Biochemist: The target is 5-hydroxyisourate hydrolase, an enzyme of uric acid breakdown, and the binder is a nanobody.

Target sequence: MSGATTSGATTSHLTTHVLDTATGTPAVGVEVVLERVGTPTPVATGTTDADGRVTRLGPDVLEPGTYLLRFATGAWYAASDTPTIFPEVCVTLTLDDPARHYHVPLLLSPFAYSTYRGS

Starting nanobody: QVQLQESGGGLVQAGGSLRLSCTTSGFISDEDLLSWFRQAPGEEREFVGAILEVIGFTDYADSVKGRFTISRDNAKNTFYLQMNSLKTEDTAVYYCARLSLDYDEDGRQVWGQGTQVTVSS

Co-folded model of the target and the binder:
Amino acid sequence: MSGATTSGATTSHLTTHVLDTATGTPAVGVEVVLERVGTPTPVATGTTDADGRVTRLGPDVLEPGTYLLRFATGAWYAASDTPTIFPEVCVTLTLDDPARHYHVPLLLSPFAYSTYRGS
Amino acid sequence: QVQLQESGGGLVQAGGSLRLSCTTSGFISDEDLLSWFRQAPGEEREFVGAILEVIGFTDYADSVKGRFTISRDNAKNTFYLQMNSLKTEDTAVYYCARLSLDYDEDGRQVWGQGTQVTVSS
Repeated sequence: MSGATTSGATTSHLTTHVLDTATGTPAVGVEVVLERVGTPTPVATGTTDADGRVTRLGPDVLEPGTYLLRFATGAWYAASDTPTIFPEVCVTLTLDDPARHYHVPLLLSPFAYSTYRGS
Repeated sequence: QVQLQESGGGLVQAGGSLRLSCTTSGFISDEDLLSWFRQAPGEEREFVGAILEVIGFTDYADSVKGRFTISRDNAKNTFYLQMNSLKTEDTAVYYCARLSLDYDEDGRQVWGQGTQVTVSS
């Protein structure tokens, strides 16, 4: 359902998806914090669901600005006693188009990650 | 609902090569994580490798690096596992898998039914 007609009704302006690439499965239970840079109070928090997604992370429309998306990867790996070099993964993003949805997947392994703006 | 079917498994001598195919019932997107897994009897399912075209991502398990390669042919809705320099420890049922990273898609990983690969000495 890659379409504009329903996404704004059921999803936040920003969404994310965490995949555990070492196992090829969704990363379930990763805590995620969205912050606006320069603001001490988080905009939103969330936890990845059974599909590895956070579909509600903040409001339907974010103020234009620079945001930090923080993934609690150290705590997540600690739950399975898995060593990692990433106590946290932090991604700084420019969100400047109120009409555009921003989907930011994280491909995560203990010693490497990749992220990008998805569709 | 996308469905996956592996083919190309069989018996092969150690040191040989085999190419597995995974045919999908739908279009392969550049935002699909395309992966292979394997499971030997009595063992847990093991990651073999994956590719994600949109960012040029590739990853392979240490046990197969340099010997196995994943590729795709979008015109045929098919992706492949080329297995070279096979060893007896590569004997397993091999599964293909697909996961969409599109925010509007079902985030569940879809699996094939598996194909047996047997490497004899």

Where is the site?

Structural biologist: It spans strands carrying target H17, L19, G24 to P26, R53, H103 and L107, and loops carrying T21, Y116 and S119. Both chains are numbered sequentially, with no antibody scheme. All structures and binding outcomes here are computed, and none is measured.

Biochemist: True or false: D to R at position 102 costs the nanobody some binding.

Structural biologist: False; predicted binding rises greatly, and this design becomes the running best. Either residue at this CDR3 position hydrogen-bonds through its backbone to target R53, so the contacts don't explain the gain. Reducing the loop's negative charge may help.

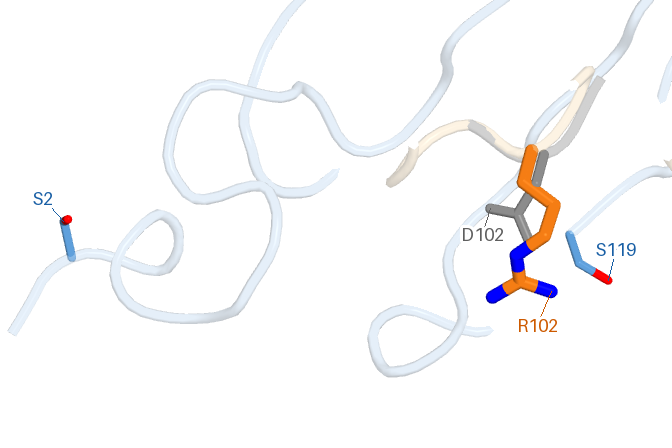
D to R at position 102, with the old side chain gray, the new one orange, and target S2 and S119 blue. Here and below, any dashes link polar atoms that lie close in one sampled model; the discussion ignores those that don't recur across predictions.

Biochemist: Suppose we introduce S to K at position 35 and R to W at position 102. What happens to binding?

Structural biologist: It drops sharply in the prediction. In CDR1, S35 has no lasting contact, while K35 touches target G24 and hydrogen-bonds to its backbone. W102 keeps the bond to target R53 and rests against S119. However, binder L52, L99 and L101 lose their packing with target L107, P26 and H17, respectively. Those losses may outweigh the additions, but neither replacement can be blamed alone.

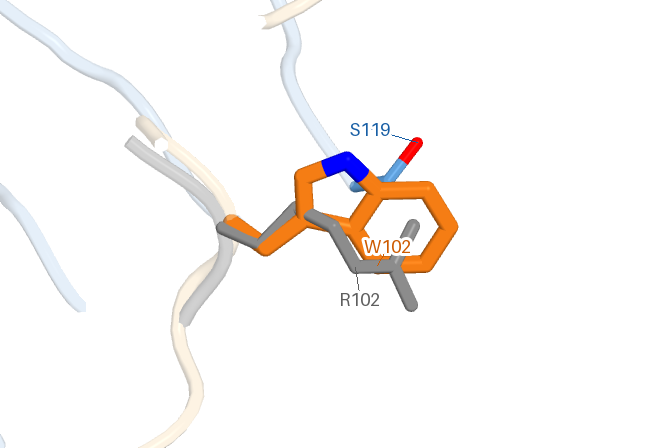
R to W at position 102, with target S119.

Biochemist: Tell me what R to N at position 102 does to affinity.

Structural biologist: It lowers predicted affinity. The backbone bond to target R53 stays, and binder E31 even gains contact with target G118, so the contacts leave the drop unexplained.

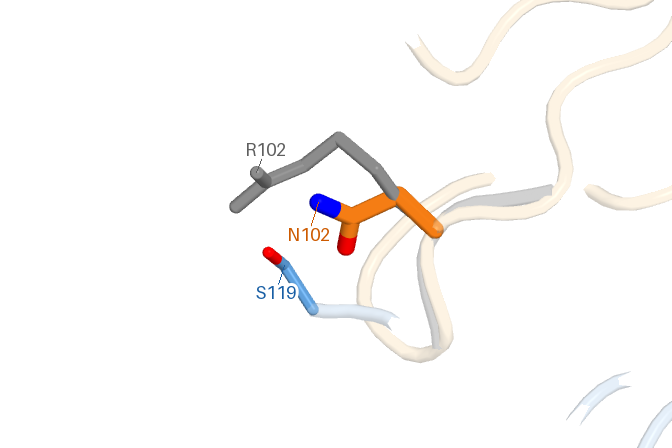
R to N at position 102, with target S119.

Biochemist: True or false: F to V at position 57 weakens binding.

Structural biologist: True, the predicted loss is large. F57 in CDR2 lies against target T21 and L107, whereas valine makes no persistent contact. It is probably too short to reach them.

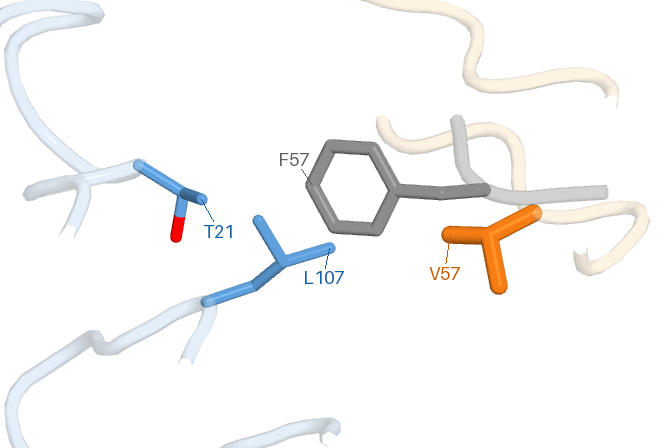
F to V at position 57, with target T21 and L107.

Biochemist: What happens if we introduce R to S at position 102?

Structural biologist: Computed binding decreases. Serine keeps the backbone bond to target R53, but binder L52 loses touch with target L107. Since asparagine also falls short, arginine's length or positive charge seems to add something beyond removing an acid.

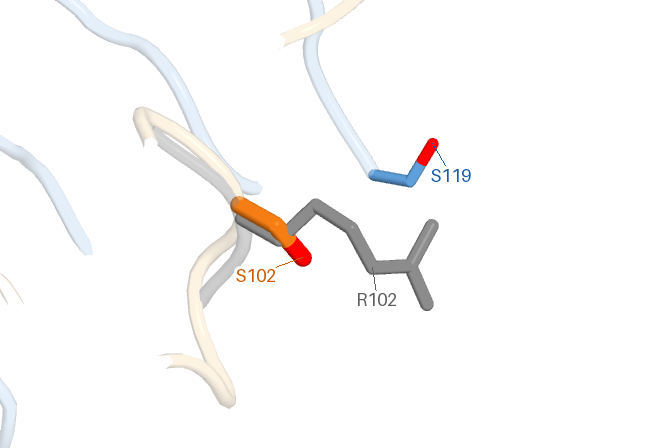
R to S at position 102, with target S119.

Biochemist: What do L to E at position 52 and R to N at position 102 together do to affinity?

Structural biologist: They lower predicted affinity greatly. Beforehand, L52 in CDR2 sits against target L107 and Y116, and R102 bonds to target R53. Afterward, the nanobody cannot be placed reliably, so its contacts are unknown. N102 alone costs less, which suggests that a charge at the hydrophobic position 52 adds to the damage.

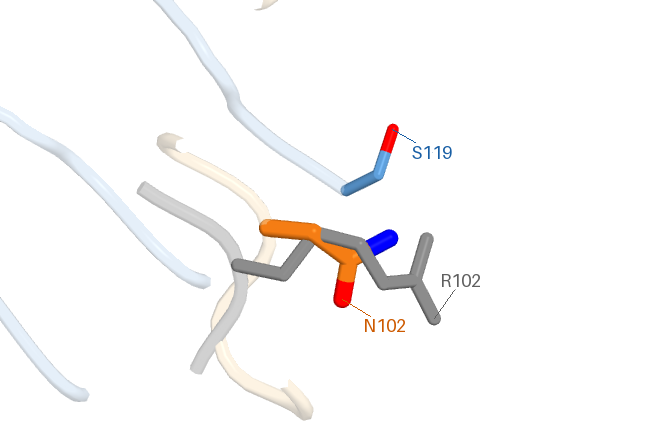
R to N at position 102, with target S119.

Biochemist: True or false: L to Y at position 52 with L to T at position 101 costs binding.

Structural biologist: True, modelled binding weakens. Y52 keeps leucine's contacts with target L107 and Y116, and both it and binder E31 gain hydrogen bonds to Y116. In CDR3, T101 still touches target H17 and L19 and keeps the backbone bond to H103. The smaller, more polar threonine may cover that surface less well, but the contacts show no clear cause, and either replacement could be responsible.

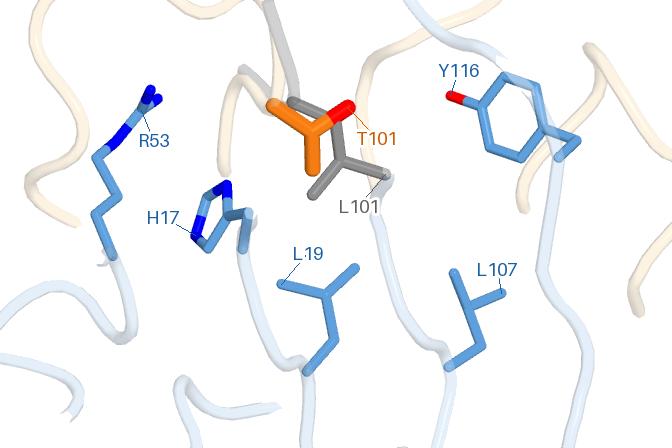
L to T at position 101, with target H17, L19, R53, L107 and Y116.

Biochemist: Say we introduce R to K at position 108. What happens?

Structural biologist: Predicted binding stays about level, so the running best keeps arginine. R108 in CDR3 only grazes target D51, while lysine forms a salt bridge with it. Such a bridge may gain little over leaving both charges in water.

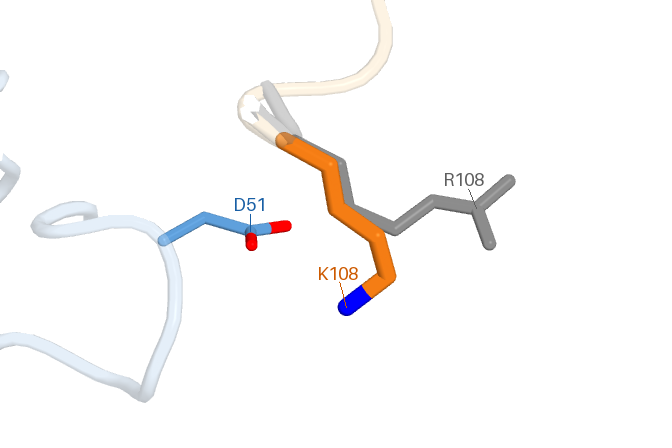
R to K at position 108, with target D51.

Biochemist: Tell me what F to R at position 57 and Q to M at position 109 do to affinity.

Structural biologist: They raise predicted affinity, and both join R102 in the running best. R57 gives up phenylalanine's packing with target T21, but still lies against L107 and hydrogen-bonds to S114. In CDR3, Q109's hydrogen bond to the backbone of target G24 gives way to methionine resting on T25 and P26, whose carbon atoms suit a nonpolar partner. This design alone cannot divide the credit.

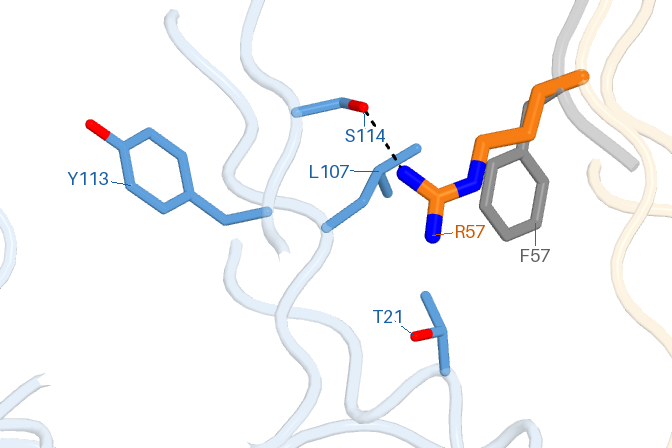
F to R at position 57, with target T21, L107, Y113 and S114.

Biochemist: True or false: S to T at position 100 sacrifices some binding.

Structural biologist: False; predicted binding is about the same, and serine stays. This CDR3 residue bonds to target R53 through its backbone either way, and the added methyl group finds no new contact.

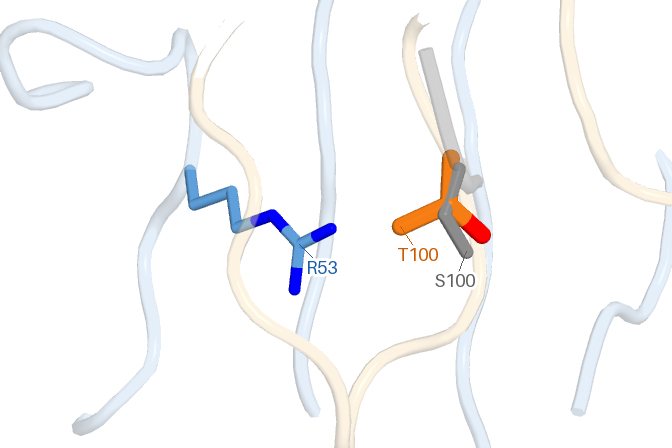
S to T at position 100, with target R53.

Biochemist: What happens with the reversal, R to F at position 57?

Structural biologist: Computed binding hardly moves, and R57 stays. Phenylalanine keeps the contact with target L107 and trades the S114 hydrogen bond for packing with T21. Because this design retains M109, methionine probably supplies most of the pair's earlier gain.

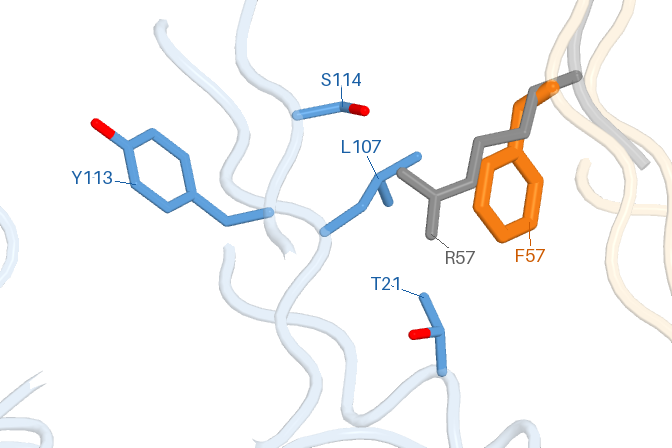
R to F at position 57, with target T21, L107, Y113 and S114.

Biochemist: What does L to G at position 99 do to affinity?

Structural biologist: It lowers predicted affinity steeply. L99 in CDR3 covers target L19 and P26, and glycine holds neither. Losing that hydrophobic cover is the likely cause, perhaps along with a floppier loop.

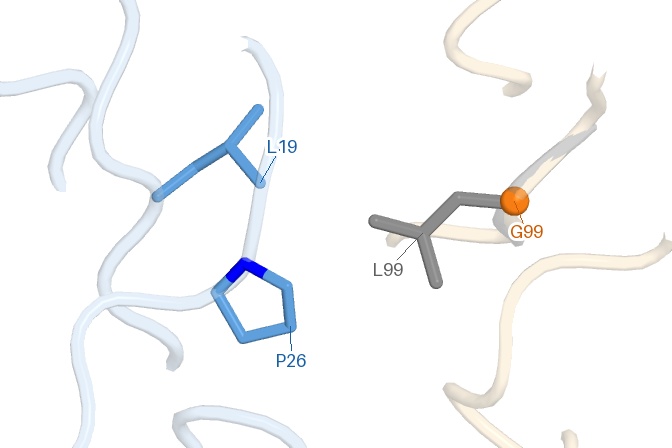
L to G at position 99, with target L19 and P26.

Biochemist: True or false: L to Y at position 33 costs binding.

Structural biologist: False; it gains predicted binding, and Y33 enters the running best. Leucine in CDR1 only brushes target L19 and G24, while tyrosine settles against both. The larger ring appears to fill spare room, although binder L101 loses its contact with target L19.

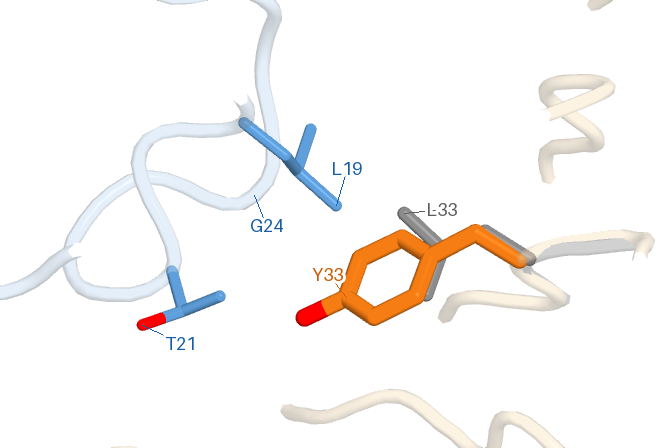
L to Y at position 33, with target L19, T21 and G24.

Biochemist: With Y33 in place, suppose we introduce R to F at position 57. What happens?

Structural biologist: Binding is expected to stay roughly level, so R57 remains. Arginine here hydrogen-bonds to target T21 and S114 and touches L107. Phenylalanine packs against T21 and L107, apparently a fair exchange, even though binder Y103 loses its backbone bond to target R53.

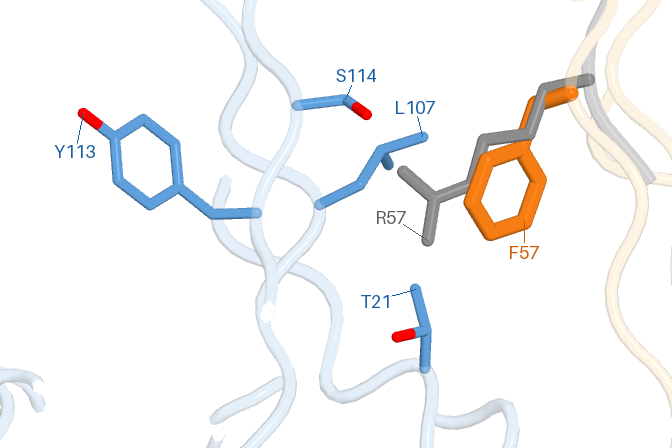
R to F at position 57, with target T21, L107, Y113 and S114.

Biochemist: Tell me what R to K at position 108 does on this running best.

Structural biologist: It leaves predicted affinity essentially unchanged and is not kept. Both residues merely skim target D51, with no salt bridge this time.

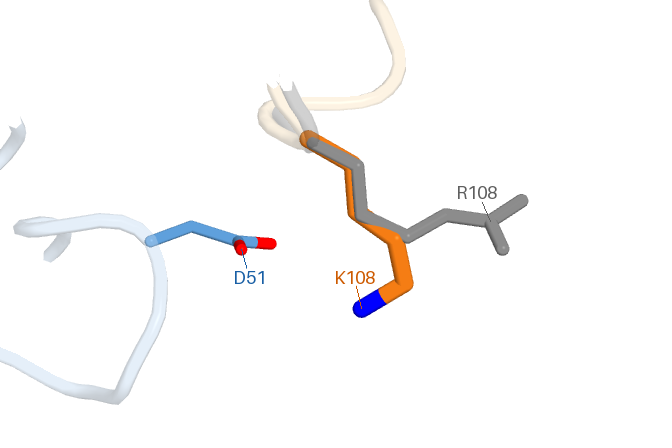
R to K at position 108, with target D51.

Biochemist: True or false: S to E at position 100 weakens binding.

Structural biologist: True, predicted binding falls. Glutamate keeps serine's backbone bond to target R53, while binder Y103 loses its own. That loss is tolerated in the design with Y33 and F57, so it may not be the cause. Another acid in an already acidic loop is a plausible reason.

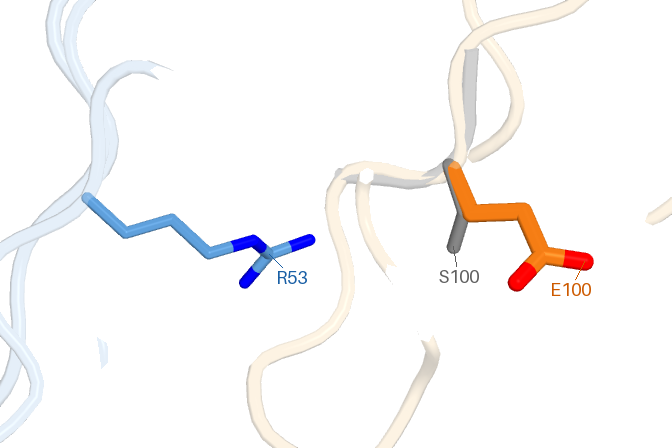
S to E at position 100, with target R53.

Biochemist: Which design is best overall?

Structural biologist: The one combining L to Y at position 33, F to R at position 57, D to R at position 102 and Q to M at position 109. It is predicted to bind far better than the start, with a confidently modelled interface.

Its sequence: QVQLQESGGGLVQAGGSLRLSCTTSGFISDEDYLSWFRQAPGEEREFVGAILEVIGRTDYADSVKGRFTISRDNAKNTFYLQMNSLKTEDTAVYYCARLSLRYDEDGRMVWGQGTQVTVSS

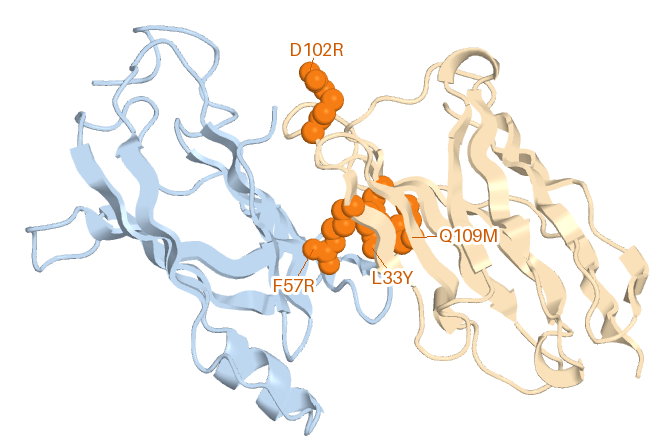
The whole final complex, with the target pale blue, the binder pale orange and the side chains that differ from the start as orange spheres.

Biochemist: So what does this target want from a binder?

Structural biologist: The predictions favor sizeable hydrophobic or aromatic side chains over target L19 and G24 to P26, supplied by binder Y33, L99 and M109, with framework F37 and F47 alongside. Binder position 57 needs enough reach to meet target L107, which phenylalanine and arginine both have. Binder L52, V54 and I55 gather around target Y116, while binder E31 and Y103 hold target S119.

CDR3 bonds to target R53 and H103 through its backbone, yet its side chains still matter. Arginine is favored at 102, serine or threonine serves at 100, and arginine or lysine at 108. The predictions argue against small side chains at 57 and 99, and against acids at 100, 102 and probably 52. They also give no reason to pursue an extra hydrogen bond or salt bridge for its own sake.